Side-chain changes in a nanobody designed against an Arthrobacter GIY-YIG protein

The target was a GIY-YIG domain-containing protein from Arthrobacter sp. SW1, and the sequence used may represent one domain of it. Its site combined a strand surface with neighbouring helix and loop residues, presenting hydrophobic side chains, glutamates and exposed backbone.

Target sequence: MPFAYMLRCSDGSYYVGSTQNLEIRLAQHQTGEGAAYTRRRRPVELVWFEEYARVDEAFAREKQVQGWSRAKREALIAGRYADLPRLSANRGSHGRQ

Starting nanobody sequence: QVQLVESGGGLVQPGGSLRLSCAASGIISRILIAGWYRQAPGKQRELVARSPLYGPPKYADSVKGRFTISRDNDKSTVYLQMNSLKPEDTAVYYCNIFAQRRDDFRTENSWGQGTQVTVSS

Structure prediction before any mutation:
């Protein structure tokens, strides 16, 4: 089952990835077998993940989230990510000086 | 080690309802994914309902609209509300919890002992 996921590293930074087996991949990160970035920043905490039907969908989401600012990643973790910026932008462009 | 105890099974007539409970104990910080599986005699264990921490729950097609998975964070308990029960729902129901530990963030996948649900006219 494909997942996109985000880890909070020991230094407070984030790592974003995708995998077909979340349990195995998380264990790899914790043992230093996952990625060079997370190996030196253990332990890592899983702070967000989403399931996808297809591998390419999970990978596309990974790349999208990797391009986000820390503020957007924090909103993702808090569940505030989906609709608000687009709706605010529309109202701002139509109703403000 | 996480220990899981299911309860709430039993004998019920078709069209009836049951509420299954799965109480988790041990050193966990969060339940990342909660699930209910079932196994009828001579059949393979199948997914019934799955509730990830992020995103909507997922259900087997055979139970959609009749079953609801939920959780109570304060009690570390996962529920399966089963309405409009049918004879084909007869099975042993197992709780499955994928949890993250508070101290080291390692994850653990745990299964309950199972609880019997029998739907009989």
């Amino acid at each position: 089952m494909p997942f996109a996921y985000m880890l909070r590293c020991s230094d407070g930074s984030y790592y974003v990835g995708s995998t077909q087996n979340l349990e195995i991949r998380l264990a790899q990160h914790q043992t230093g077998e996952g990625a060079a970035y997370t190996r030196r920043r253990r332990p890592v905490e899983l702070v967000w993940f989403e399931e996808y039907a297809r591998v390419d969908e999970a990978f596309a989401r990974e790349k999208q989230v990797q391009g986000w600012s820390r503020a957007k990643r924090e909103a993702l973790i808090a569940g505030r990510y989906a609709d608000l910026p687009r709706l605010s932008a529309n109202r701002g462009s139509h109703g403000r000086q | 080690q996480v220990q899981l105890v299911e309860s709430g099974g039993g004998l019920v007539q078709p069209g009836g309802s049951l509420r299954l409970s799965c109480a988790a104990s041990g050193i966990i910080s969060r339940i990342l994914i909660a699930g209910w599986y079932r196994q009828a005699p001579g059949k393979q264990r199948e997914l019934v309902a799955r509730s990830p921490l992020y995103g909507p729950p997922k259900y087997a097609d055979s139970v959609k609209g009749r079953f609801t998975i939920s959780r109570d964070n304060d009690k570390s308990t996962v529920y399966l509300q089963m309405n409009s029960l049918k004879p084909e729902d007869t099975a042993v129901y197992y709780c499955n919890i994928f949890a993250q530990r508070r101290d080291d963030f390692r994850t653990e996948n745990s299964w309950g002992q199972g609880t019997q649900v029998t739907v009989s006219s």

Residues were numbered sequentially along each chain, without an antibody numbering scheme. The nanobody's binding loops, CDR1 and CDR2, lay mainly against target residues Leu46 to Glu51, while CDR3 reached Glu23, Gln30 and Pro43 to Leu46. All structures and outcomes were computational predictions, and none was confirmed by experiment. Each mutant was built on the running best and compared with it, and every change was in the nanobody.

Changing proline 52 to isoleucine in CDR2 raised computed binding. The proline had only grazed target Phe49, whereas the branched isoleucine lay against both Phe49 and Glu51. Nanobody Tyr54 also gained a hydrogen bond to the backbone of target Ile77, so the benefit may have come from fuller packing, a small loop adjustment or both. This mutant became the running best.

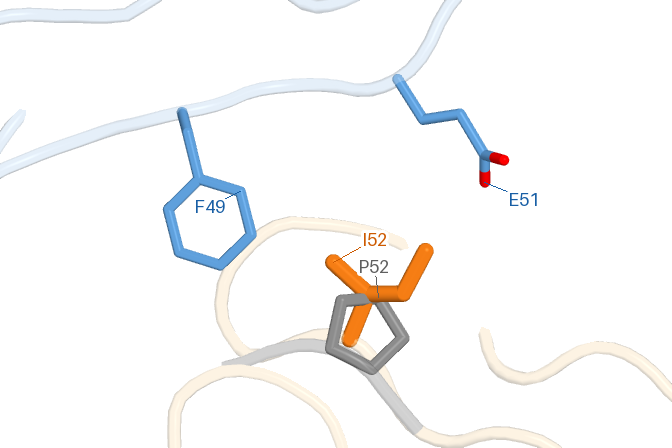
Proline 52 to isoleucine beside target Phe49 and Glu51, with the old side chain in gray, the new one in orange and target residues in blue. Dashes in these pictures mark polar contacts in a single prediction; the text follows the consensus of the predictions, so the two can differ.

Asparagine 109 to histidine, in CDR3, was predicted to be tolerated, with essentially no change in rank. The asparagine had rested against target Glu23, and the histidine formed a hydrogen bond to it. Such a bond may add little where water competes for the same groups. Asn109 was retained.

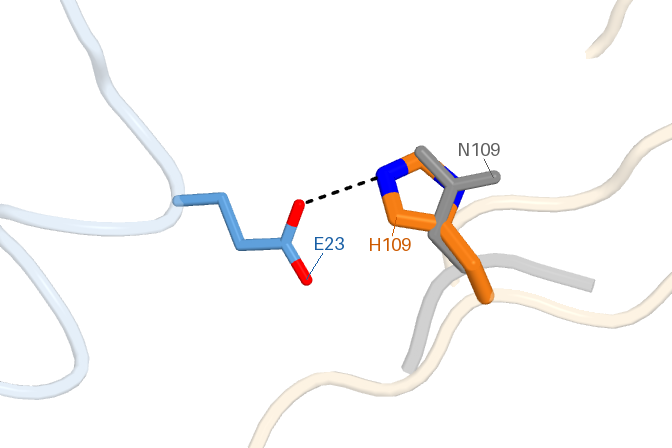
Asparagine 109 to histidine beside target Glu23.

The mutant with leucine 53 to glycine in CDR2 ranked lower and was dropped. Leucine had packed against target Phe49, which glycine scarcely reached. Neighbouring nanobody Tyr54 also lost its hydrogen bond to the backbone of target Val47 and its packing against Val47 and Trp48. A side chain at 53 thus appeared to help hold the loop in place.

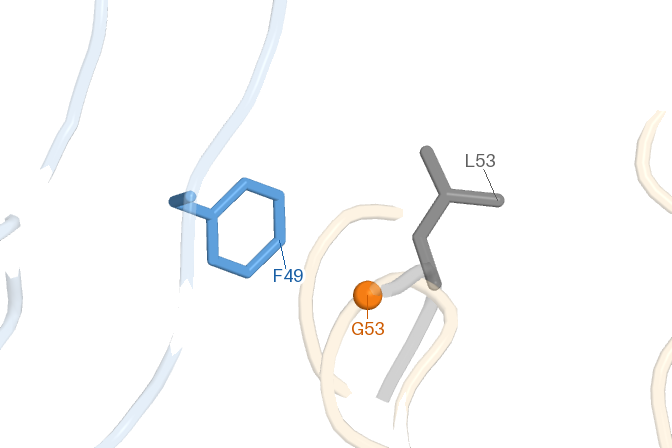
Leucine 53 to glycine beside target Phe49.

Phenylalanine 98 to proline, in CDR3, was predicted to be severely damaging and was rejected. The ring had lain against Glu23 and Leu26 on a target helix, and the mutant could not be placed reliably on the target. Proline offers less hydrophobic surface and restricts the backbone, and either could have contributed.

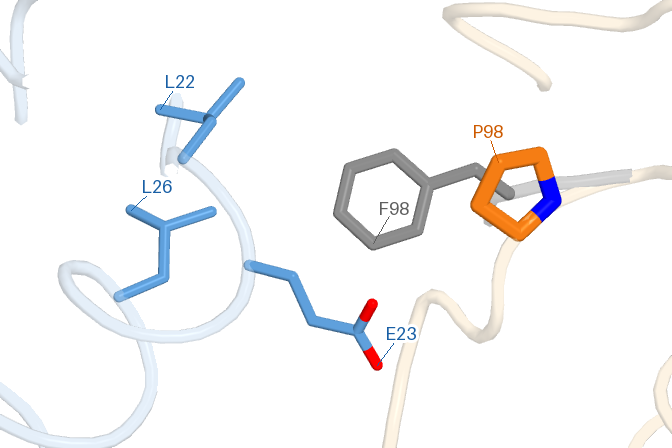
Phenylalanine 98 to proline, overlaid on the earlier pose, with target Leu22, Glu23 and Leu26.

With arginine 50 to glutamine in CDR2, computed binding went down. Arginine had formed a salt bridge with target Glu51, but the shorter, neutral glutamine made only marginal contact. The lost charge pairing was the likely cause, and Arg50 stayed.

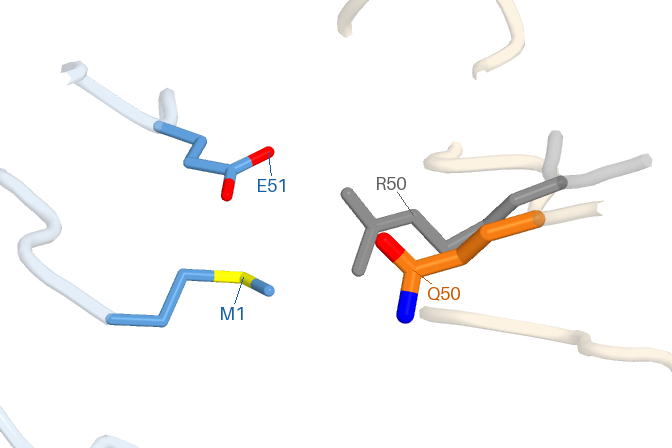
Arginine 50 to glutamine with target Met1 and Glu51.

A mutant combining leucine 53 to glutamine and proline 57 to threonine in CDR2 with aspartate 103 to valine in CDR3 ranked higher. Glutamine packed against target Phe49 as leucine had, showing that a polar side chain could also cover this ring. Positions 57 and 103 had no persistent target contact before or after. The contacts therefore did not explain the gain, and no single change could be credited. All three entered the running best.

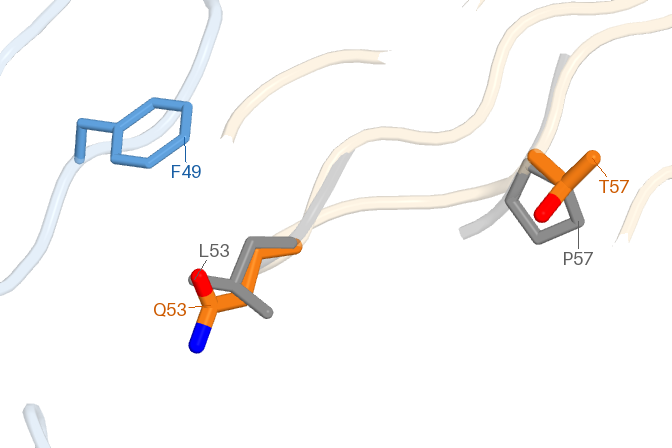
Leucine 53 to glutamine and proline 57 to threonine, with target Phe49.

Computed binding fell sharply with phenylalanine 98 to asparagine. In the running best, this CDR3 ring covered target Leu22, Glu23 and Leu26, and with a small polar amide in its place no dependable complex emerged. Since asparagine lacks proline's backbone restriction, loss of the large hydrophobic ring was the simplest explanation for both results. Phe98 was kept.

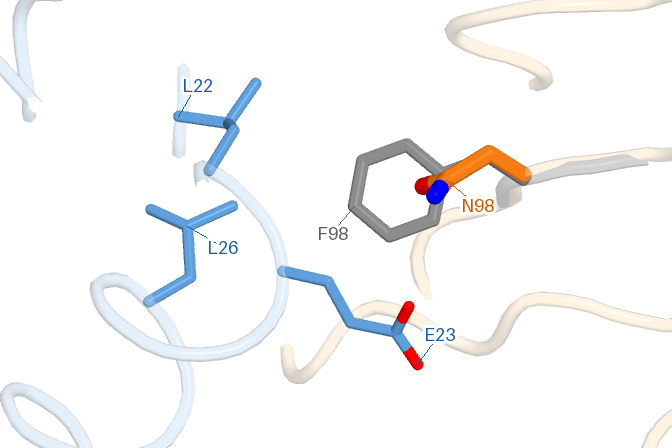
Phenylalanine 98 to asparagine, overlaid on the earlier pose, with target Leu22, Glu23 and Leu26.

Arginine 30 to phenylalanine in CDR1, tyrosine 54 to phenylalanine in CDR2 and phenylalanine 105 to lysine in CDR3 together ranked far lower. Arg30 had hydrogen-bonded to the backbone of target Leu46. Tyr54 had bonded to the backbone of Val47 and Ile77 while packing against Trp48 and Phe49. Phe105 had covered Pro43, Val44 and Glu45, with its own backbone bonded to Gln30. The changes removed side-chain hydrogen-bond donors at 30 and 54 and put a charge in place of the ring at 105. The mutant's placement was uncertain, the effects could not be separated, and it was discarded.

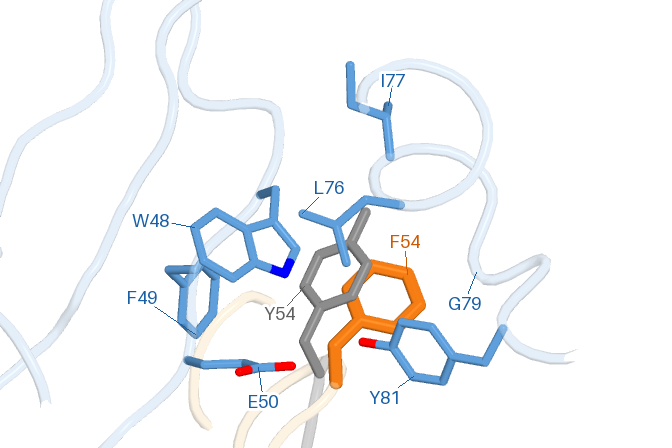
Tyrosine 54 to phenylalanine among target residues including Trp48, Phe49, Leu76 and Ile77.

Isoleucine 33 to valine, in CDR1, was predicted to be highly damaging. Isoleucine had packed against target Phe3 and Phe49, and the valine mutant gave no trustworthy binding geometry. Valine is only one carbon smaller, which suggested that reaching these rings required a close fit as well as hydrophobicity. Ile33 remained.

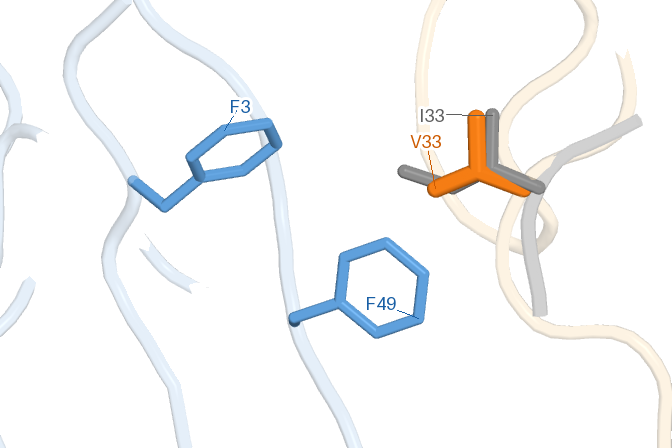
Isoleucine 33 to valine beside target Phe3 and Phe49.

Changing isoleucine 52 to proline, which restored the starting CDR2 residue, was predicted to be advantageous. Isoleucine had packed against target Phe49, whereas proline only brushed it, and nanobody Phe98 lost contact with target Leu26. These losses did not account for the gain. The preference at 52 had reversed since positions 53, 57 and 103 were changed, perhaps because proline's rigidity suited the altered loop. This mutant became the running best.

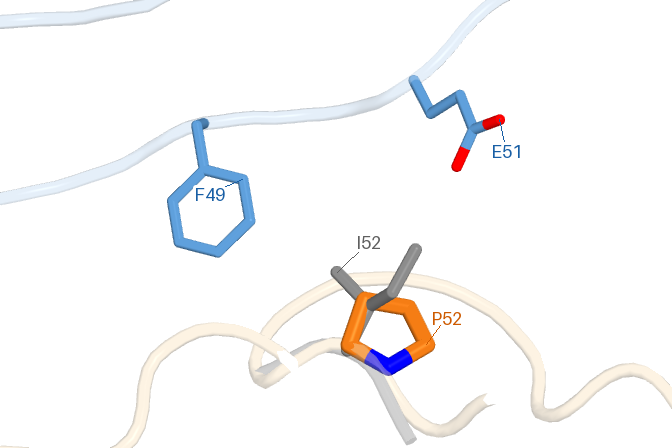
Isoleucine 52 to proline beside target Phe49 and Glu51.

Glycine 55 to glutamate, in CDR2, drove computed binding far down. Glycine had made no lasting target contact. Glutamate packed against target Glu50 and Glu51 and hydrogen-bonded to the Glu51 backbone, but brought its negative charge close to that of Glu51. Nanobody Lys58 lost its salt bridge to Glu51, and Gln53 lost its packing on Phe49. Tyr54 gained contact with target Val47 but lost its bond to Ile77. Repulsion and loop rearrangement probably outweighed the new contacts, and Gly55 was retained.

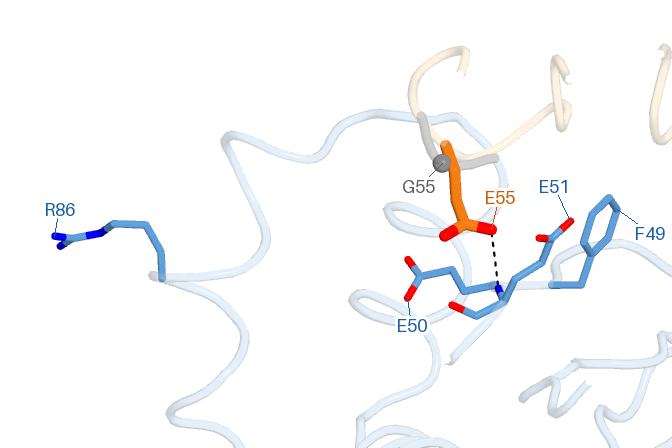
Glycine 55 to glutamate with target Phe49, Glu50, Glu51 and Arg86.

The CDR2 mutant carrying glutamine 53 to arginine ranked lower and was set aside. Both residues packed against target Phe49, so the contacts left the decline unexplained. An added positive charge near nanobody Arg50 and Lys58 may have been unhelpful.

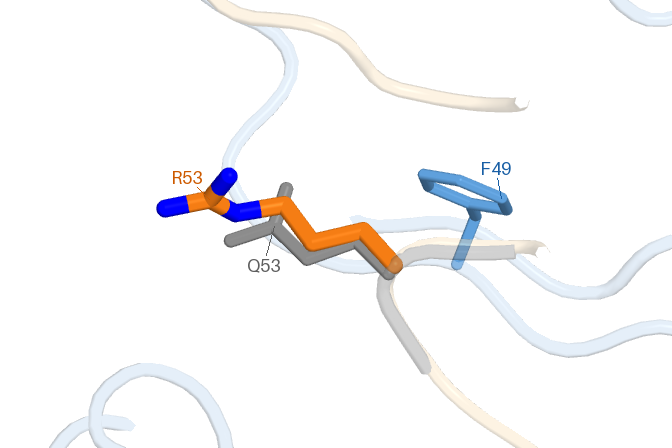
Glutamine 53 to arginine beside target Phe49.

For threonine 107 to lysine in CDR3, computed binding dropped steeply. Threonine had only lightly touched target Leu26, yet the mutant could not be docked with confidence. A long, charged side chain may have been hard to accommodate near that hydrophobic residue. Thr107 was kept.

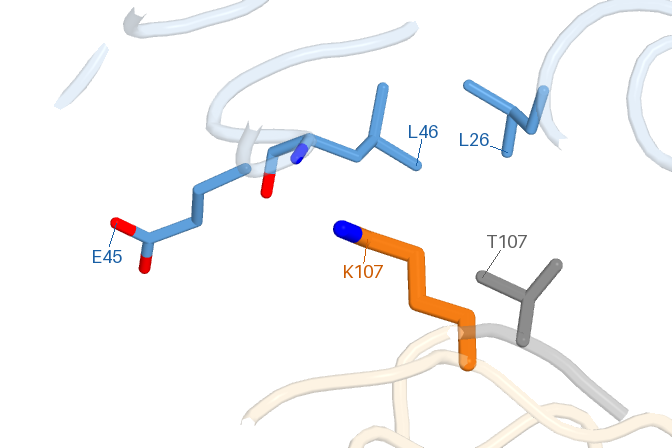
Threonine 107 to lysine, overlaid on the earlier pose, with target Leu26, Glu45 and Leu46.

Lysine 58 to tyrosine in CDR2, combined with glutamine 100 to methionine and phenylalanine 105 to threonine in CDR3, was predicted to be very damaging. Lys58 had paired with target Glu51, Gln100 had packed against Leu46 and hydrogen-bonded to its backbone, and Phe105 had covered Pro43 to Glu45. The replacements lacked the charge, the amide and the ring, respectively. No reliable complex was obtained, no one change could be blamed, and none was kept.

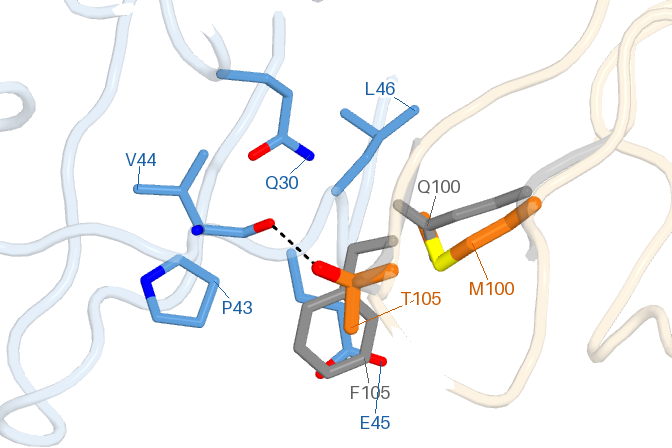
Phenylalanine 105 to threonine and glutamine 100 to methionine, with target Gln30 and Pro43 to Leu46.

On its own, phenylalanine 105 to alanine ranked far lower, leaving the binding mode unresolved. Alanine could in principle keep the backbone hydrogen bond to target Gln30, but its methyl group could not span Pro43, Val44 and Glu45. This pointed to the CDR3 ring as an anchor, whose loss might also have sufficed to undermine the mutants containing Lys105 or Thr105. Phe105 stayed.

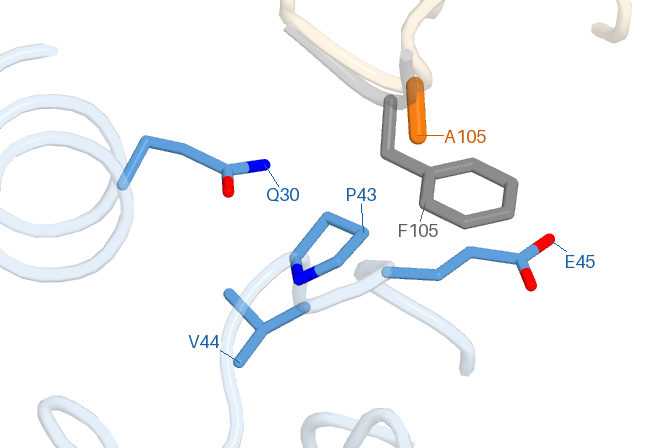
Phenylalanine 105 to alanine with target Gln30, Pro43, Val44 and Glu45.

Computed binding went down heavily when proline 52 to threonine in CDR2 accompanied phenylalanine 105 to glycine and asparagine 109 to leucine in CDR3. Pro52 and Asn109 had been in only slight contact with target Phe49 and Glu23, respectively, while glycine removed the ring covering Pro43 to Glu45. The mutant lacked a credible placement and was dropped. That agreed with the alanine result but left the other two changes unjudged.

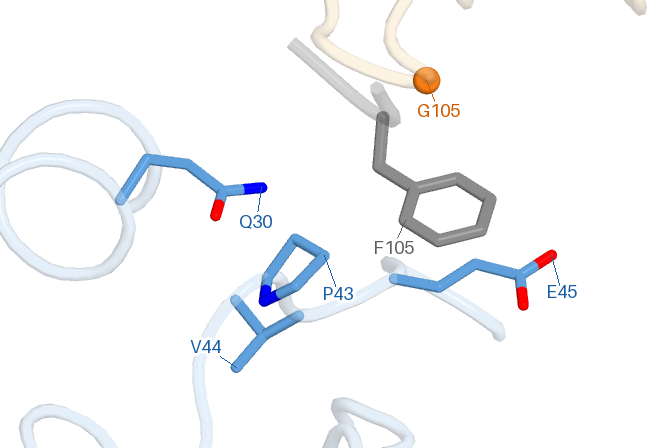
Phenylalanine 105 to glycine, overlaid on the earlier pose, with target Gln30, Pro43, Val44 and Glu45.

A mutant with arginine 30 to lysine in CDR1, glycine 55 to serine in CDR2 and phenylalanine 98 to aspartate in CDR3 ranked much lower and was rejected. Arg30 had bonded to the backbone of target Leu46, Gly55 had made no regular contact, and Phe98 had packed against Leu22 and Glu23. Its position on the target was unclear. Replacing the ring with an acid beside Glu23 was a plausible cause, consistent with the other changes at 98, but was not isolated.

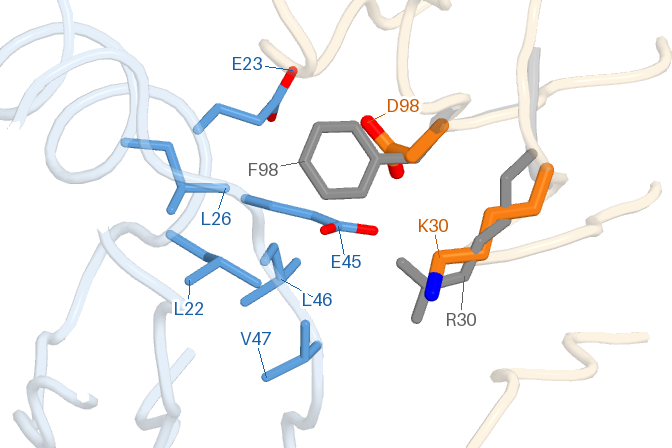
Phenylalanine 98 to aspartate and arginine 30 to lysine, overlaid on the earlier pose, with target Leu22, Glu23, Leu26 and Glu45 to Val47.

The best design overall carried leucine 53 to glutamine, proline 57 to threonine and aspartate 103 to valine, with proline restored at 52. It ranked far higher than the start, and its interface was predicted with confidence.

Final nanobody sequence: QVQLVESGGGLVQPGGSLRLSCAASGIISRILIAGWYRQAPGKQRELVARSPQYGPTKYADSVKGRFTISRDNDKSTVYLQMNSLKPEDTAVYYCNIFAQRRVDFRTENSWGQGTQVTVSS

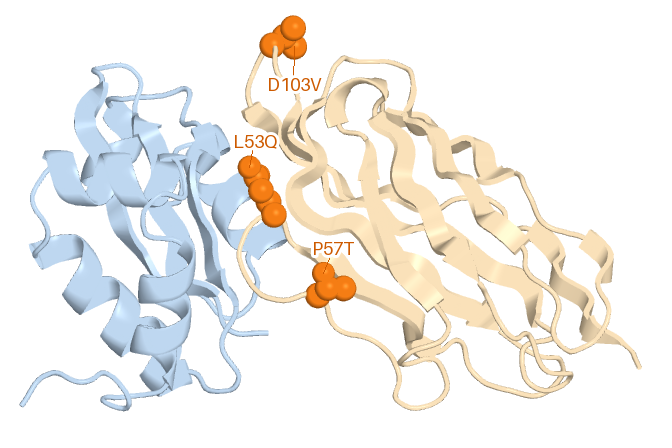
The final complex, with the target in pale blue, the nanobody in pale orange and side chains differing from the start as orange spheres.

The predictions favored large hydrophobic side chains at three nanobody positions: Phe98 against target Leu22 and Glu23, Phe105 over Pro43 to Glu45, and Ile33 against Phe3 and Phe49. They also favored a positive charge at 50 facing target Glu51. The best design retained Lys58 as another partner for Glu51, Leu32 against Leu46 and Phe49, and Arg30, Tyr54 and Gln100 as hydrogen-bond partners for the target backbone, although none of these was tested alone. At 53, a neutral side chain able to cover Phe49 was preferred, while the choice at 52 depended on the surrounding sequence. The changes to avoid, on these predictions, were shrinking the hydrophobic anchors, placing an acid at 55 near Glu51, lysine at 107, and glycine or arginine at 53.